Client: The target is the FAD assembly factor SdhE from Roseobacteraceae: MSESLEIRRKRLLMRSMRRGIREMDLMLGSYAGRVVPLMTERELDAYEDLLAENDRDLYQWAMCPAEAPPRFRRLIEEISNTFREHVTCF

The starting nanobody, numbered sequentially, is: QVQLVESGGGLVQPGGSLRLSCVDSRSSISSSIPNWYRQAPGKERELVAALLTSTSTRYADSVKGRFTISRDNAKNTVYLQMRDLKPEDTAVYYCNLFNVRLFEDGPWGQGTQVTVSS

Backbone model:
């Protein structure tokens, strides 16, 4: 009937990991890989809204979370922190 | 191939506590996201905890508030502290390291059995 939670998580993982630009794949995929499988449905709603934003904005917000819209601020901060710790080798 | 070695499981009564340990003999935990899975007989392996960053952790709803994931970089060891254990927590517990560049878990170890029974 409706999309199952498991199928939705797989779909959103793919949207995170296959943006088509390596840095965007790593930024979103490094976060999504272990967080999306643990998200509730309400958290997935918020994350799906974030993924609908264009990559230029997403990248800019991850680099400067203070510039992210308030509705995305917490999510962007978590994405940014994961990216910095594991991908950019801080 | 080098494998992660889980330990600390055992038989415990409901409400009890256990601390699981996971040691990586290759000493390369910092480039991956440590996580814990569990698998009950006849069920699929499920993710229960992930250590996203040094200050950020995520948990499955079924264990939230009862389980805590942590690590000791000096010992290349990841821990899962389990409190208020319930019969439904009975499973083989596996740690793994999620490769953030390949988006996949590494090889699985033997796991450690946790049994919660009255």
């Amino acid at each position: 009937m409706s999309e199952s939670l498991e199928i939705r998580r797989k779909r959103l993982l793919m949207r995170s990991m296959r943006r088509g630009i390596r840095e965007m794949d790593l930024m979103l995929g490094s976060y999504a890989g272990r967080v999306v499988p643990l998200m509730t449905e309400r958290e997935l709603d918020a994350y799906e809204d974030l993924l609908a934003e264009n990559d230029r904005d997403l990248y800019q917000w991850a680099m400067c979370p203070a510039e992210a819209p308030p509705r995305f601020r917490r999510l962007i901060e978590e994405i940014s922190n994961t990216f910095r710790e594991h991908v950019t080798c801080f | 191939q080098v494998q992660l070695v889980e330990s600390g499981g055992g038989l415990v009564q409901p409400g009890g506590s256990l601390r699981l340990s996971c040691v990586d003999s290759r000493s390369s935990i910092s480039s991956s996201i440590p996580n814990w899975y569990r698998q009950a007989p006849g069920k699929e392996r499920e993710l229960v905890a992930a250590l996203l960053t040094s200050t950020s952790t995520r948990y499955a709803d079924s264990v939230k508030g009862r389980f805590t994931i942590s690590r000791d970089n000096a010992k290349n060891t990841v821990y899962l502290q389990m409190r208020d254990l319930k019969p439904e927590d009975t499973a083989v517990y596996y740690c793994n390291l999620f490769n953030v560049r390949l988006f996949e878990d590494g090889p699985w170890g033997q796991g450690t059995q946790v049994t919660v029974s009255s």

Consultant: All structures and binding outcomes here are model predictions, not assay measurements.

Client: Does the S30Q/R101Q variant lose affinity for the target?

Consultant: Yes, predicted affinity drops. In the binder's CDR1, residue 30 only grazes the target either way. In CDR3, R101 rests on target L26 and hydrogen-bonds to the backbone of V87, whereas glutamine makes only glancing contacts. That may explain the drop, though this pairing cannot separate the substitutions.

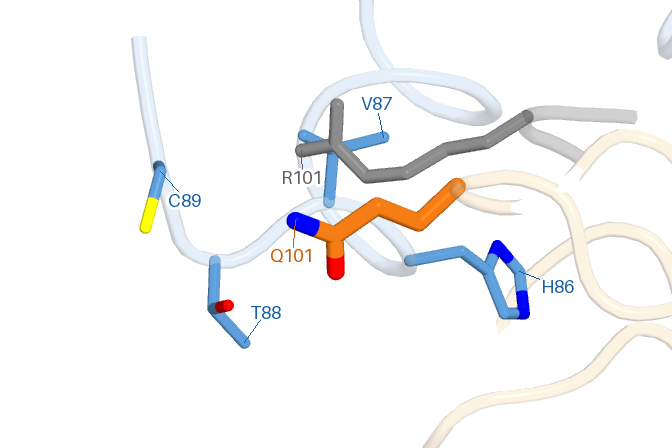
R101Q near target H86, V87, T88 and C89, with the old side chain gray, the new orange and target residues blue. Dashes in these pictures mark polar contacts in a single prediction; the text follows the consensus of the predictions, so the two can differ.

Client: True or false: relative to the working design, still our starting sequence, S56P/D105N would favor binding.

Consultant: False; predicted binding is far weaker, and no reliable complex emerges. S56 in CDR2 hydrogen-bonds to target E78, and D105 in CDR3 forms a salt bridge with target R34. Proline removes the hydroxyl and asparagine the charge; either could be responsible.

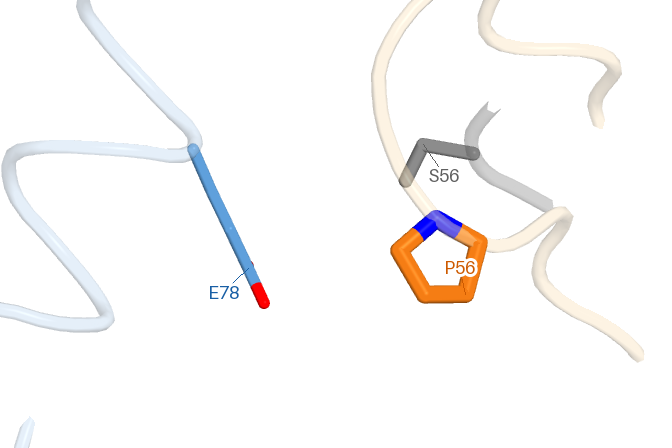
S56P beside target E78.

Client: In the model, does L52Y tighten or loosen the complex?

Consultant: It loosens it greatly, leaving the binder's placement uncertain. L52 in CDR2 lies against target V35 and makes a backbone hydrogen bond to H86. Tyrosine is probably too bulky for that space.

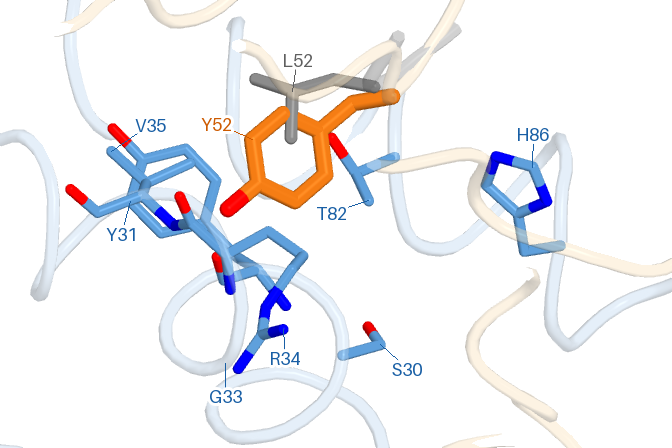
L52Y overlaid on the earlier pose, near target Y31, V35, T82 and H86.

Client: Would R101Q alone hurt how this binder sticks?

Consultant: Yes, it's predicted to hurt. Glutamine hydrogen-bonds to target T88 but gives up arginine's L26 contact and its bond to the V87 backbone. Elsewhere, some contacts form, while binder Y37 loses its hydrogen bond to R34 and binder R71 its salt bridge to E85. Arginine's reach seems to outweigh sitting near the target's positively charged R22.

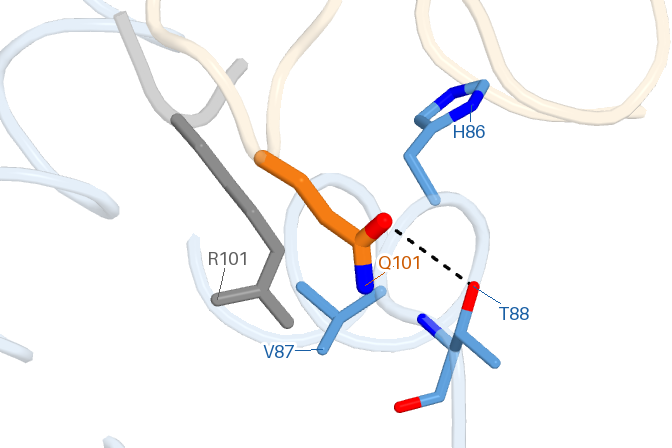
R101Q near target H86, V87 and T88, with the old binder overlaid on the new pose.

Client: Does the I33V variant lose affinity?

Consultant: Yes, a great deal is predicted to be lost. Valine in CDR1 still meets target R34 and H86, but binder A50 leaves R34 and binder R58 loses its hydrogen bond to Y31. Isoleucine's extra carbon may keep its neighbors seated, although the contacts hardly explain so large an effect.

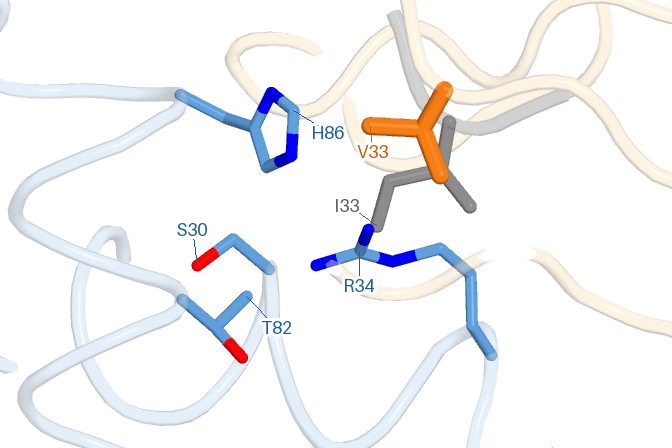
I33V among target S30, R34, T82 and H86.

Client: True or false: T53I would favor binding.

Consultant: False; it strongly disfavors predicted binding, and the model cannot settle on a pose. T53 in CDR2 nestles against target N81, T82 and E85. Isoleucine is larger and lacks a hydroxyl, which probably suits this polar stretch of helix poorly.

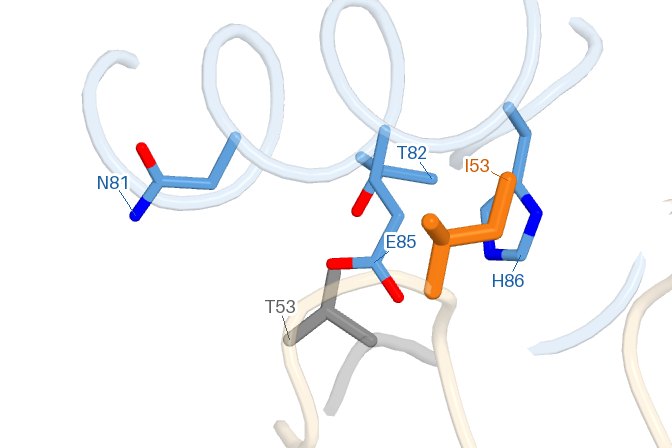
T53I overlaid on the earlier pose, beside target N81, T82, E85 and H86.

Client: Does S32N/T53V tighten or loosen the modelled complex?

Consultant: It loosens it severely, with no dependable docking. S32 in CDR1 only brushes target H86. Valine matches threonine's shape, hinting that the hydroxyl at 53 matters, but S32N could equally be to blame.

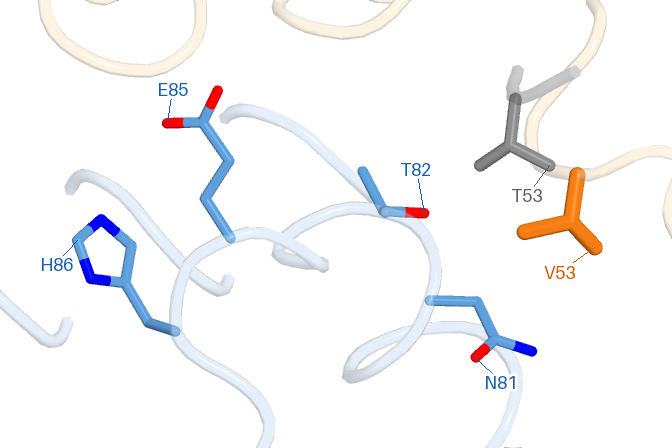
T53V beside target N81, T82, E85 and H86.

Client: Would F103R hurt binding?

Consultant: Yes, it's predicted to hurt badly. F103 in CDR3 covers target M17, L26 and G29. Arginine keeps L26 and hydrogen-bonds to the D25 backbone, but abandons M17 and G29. Despite new contacts elsewhere, binder N35, Y37 and A50 all let go of R34. This largely nonpolar patch appears to prefer a ring to a charge.

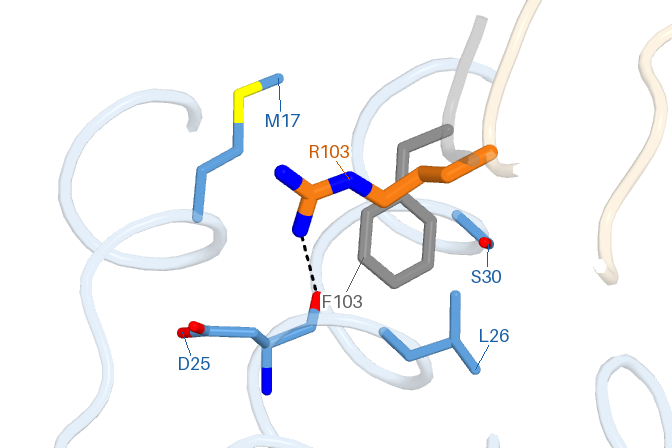
F103R near target M17, D25, L26 and S30, with the old binder overlaid on the new pose.

Client: Does the F98I variant lose affinity?

Consultant: Yes, predicted affinity falls steeply, and the binding mode becomes unclear. F98 in CDR3 lies over target G33 and R34. Glycine leaves a flat spot on a helix, which a branched side chain probably covers less well than an aromatic ring.

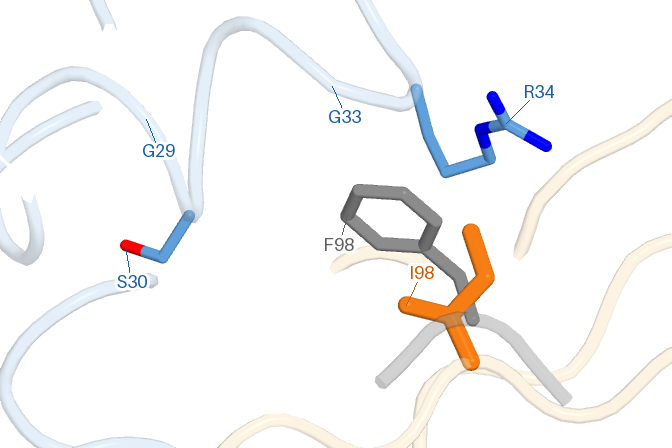
F98I overlaid on the earlier pose, near target G29, S30, G33 and R34.

Client: True or false: L52F would favor binding.

Consultant: False; predicted binding is much poorer, again without a trustworthy pose. Phenylalanine fares like tyrosine here, so the trouble beside target V35 and H86 is probably the ring itself rather than tyrosine's hydroxyl.

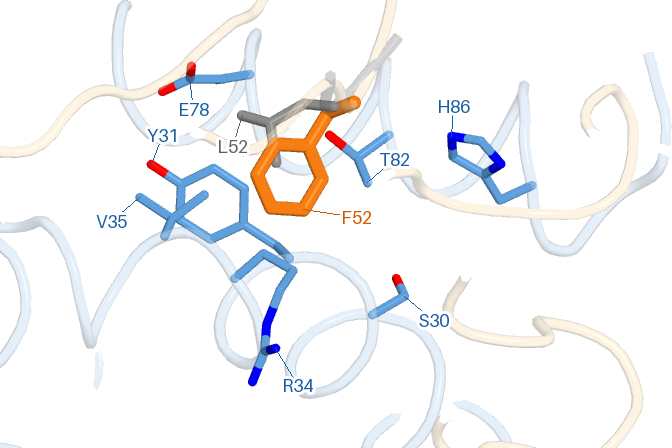
L52F overlaid on the earlier pose, near target Y31, V35, T82 and H86.

Client: In the model, does N99D/L102R tighten or loosen the complex?

Consultant: Neither; the modelled binding is about the same. These CDR3 positions make no lasting contact with the target before or after, which may be why they tolerate charges. The substitutions are not kept.

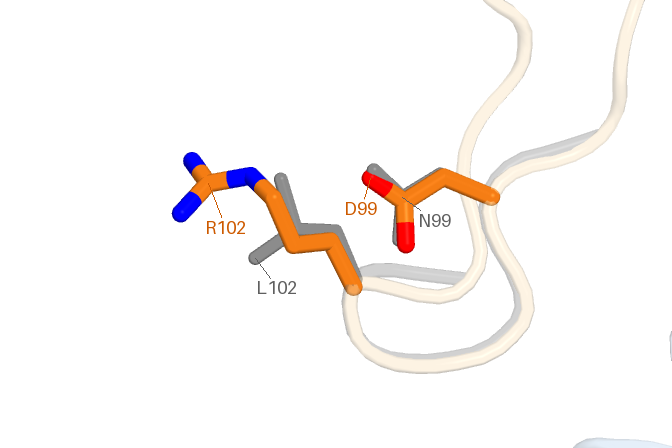
N99D/L102R, with no target residue close enough to draw.

Client: Would S32G hurt how the binder sticks?

Consultant: No, it's predicted to help, and it enters the working design. Glycine skims target H86 just as serine does, and binder A50 loses touch with R34, so the contacts don't explain the gain. Glycine may let CDR1 adopt a more comfortable backbone shape.

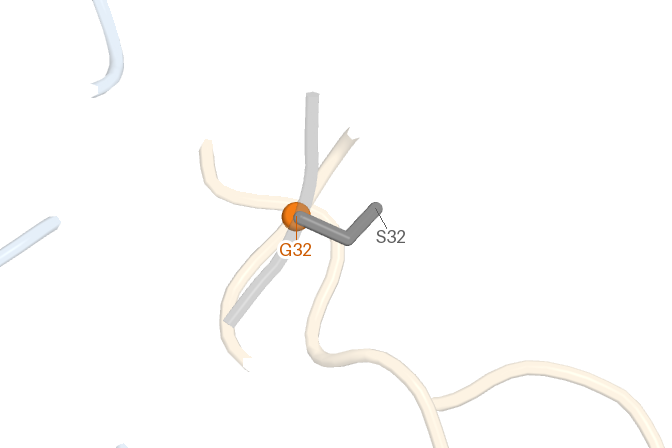
S32G, with no target residue close enough to draw.

Client: Does adding R58V/F98W cost affinity?

Consultant: No, predicted affinity rises, and both join the working design. In CDR2, R58 hydrogen-bonds to target Y31, touches V35 and forms salt bridges with E43 and E78; valine trades those polar links for nonpolar contact with L38. Tryptophan at 98 keeps G33 and R34 and extends to M17. Binder A50 regains R34, while N35, L47 and V100 each shed some contact. Better hydrophobic coverage could explain the gain, but neither substitution can be credited alone.

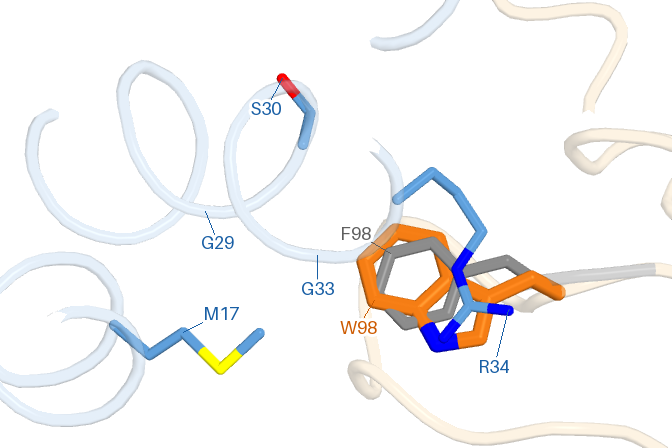
F98W against target M17, G29, S30, G33 and R34.

Client: True or false: relative to this working design, F103W would favor binding.

Consultant: False; it is predicted to disfavor binding. Both rings touch target M17, D25, L26 and G29, so the contacts offer no clear reason. The larger ring may simply fit less comfortably.

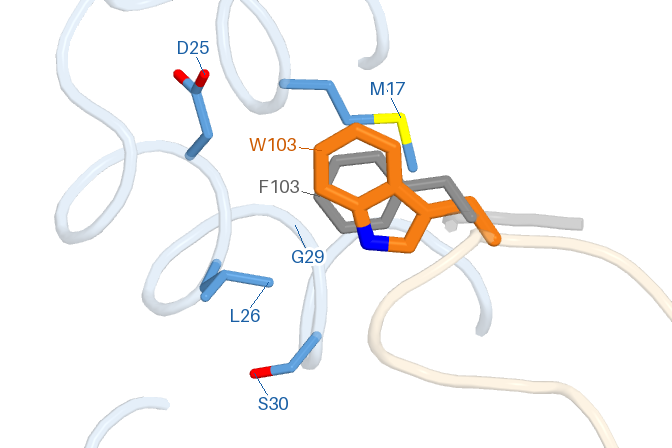
F103W against target M17, D25, L26, G29 and S30.

Client: Does A50V tighten or loosen the modelled complex?

Consultant: It tightens it, so the working design takes it on. Like alanine, valine in CDR2 touches target R34, and its added methyl groups probably fit more snugly along the arginine's hydrocarbon stem. Binder L47 gives up R34, while T53 picks up N81 and V100 regains S30.

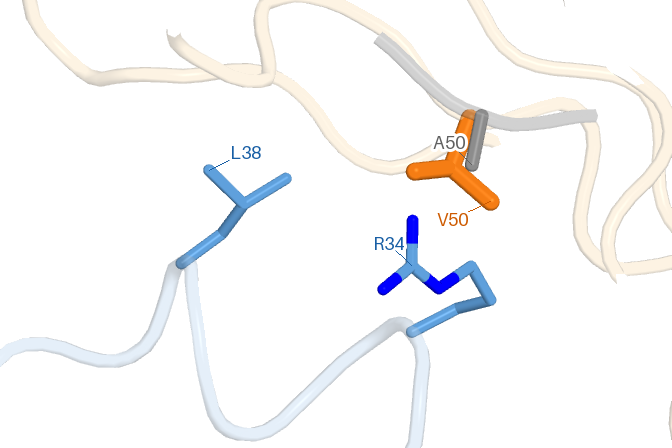
A50V beside target R34 and L38.

Client: Would T53D hurt binding?

Consultant: Yes, it's predicted to hurt severely, with no convincing complex. Where threonine lies against target N81, T82 and E85, aspartate would bring a negative charge close to that glutamate. With isoleucine and valine also appearing in much poorer variants, the site seems to want something small, polar and uncharged.

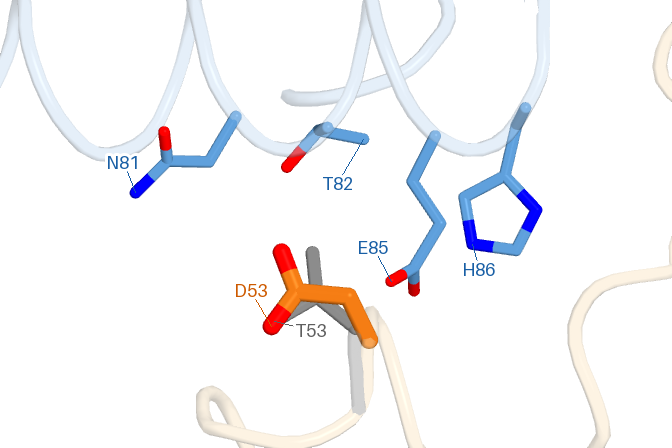
T53D overlaid on the earlier pose, beside target N81, T82, E85 and H86.

Client: Which design comes out best overall?

Consultant: The one carrying S32G/A50V/R58V/F98W, which has a confidently modelled interface and is predicted to bind far better than the start: QVQLVESGGGLVQPGGSLRLSCVDSRSSISSGIPNWYRQAPGKERELVAVLLTSTSTVYADSVKGRFTISRDNAKNTVYLQMRDLKPEDTAVYYCNLWNVRLFEDGPWGQGTQVTVSS

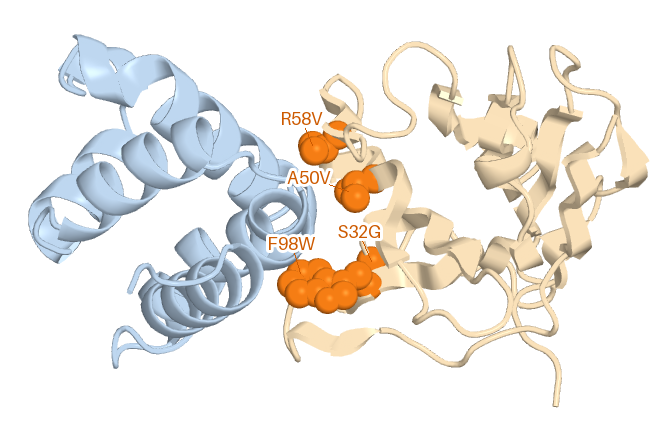
The final complex, with the target pale blue, the binder pale orange and the changed side chains as orange spheres.

Client: What does this target want from a binder?

Consultant: The predictions favor surrounding target R34: binder I33, V50 and W98 press against it, Y37 hydrogen-bonds to it, and D105 pairs with its charge. They favor aromatic rings over the patch around target M17, G29 and G33, with phenylalanine at 103 and tryptophan at 98. The latter is supported only together with V58, which joins L47 and L52 along target V35 and L38.

Toward the target's C-terminal end, they favor T53 against N81, T82 and E85, S54 hydrogen-bonding to E85, L52's backbone bonding to H86, and a long arginine at 101 reaching V87. Glycine is preferred at binder position 32, while 99 and 102 appear tolerant.

The predictions argue against rings at 52, a smaller side chain at 33, isoleucine at 98, glutamine at 101, arginine or tryptophan at 103, greasy or acidic replacements at 53, and combining S56P with D105N.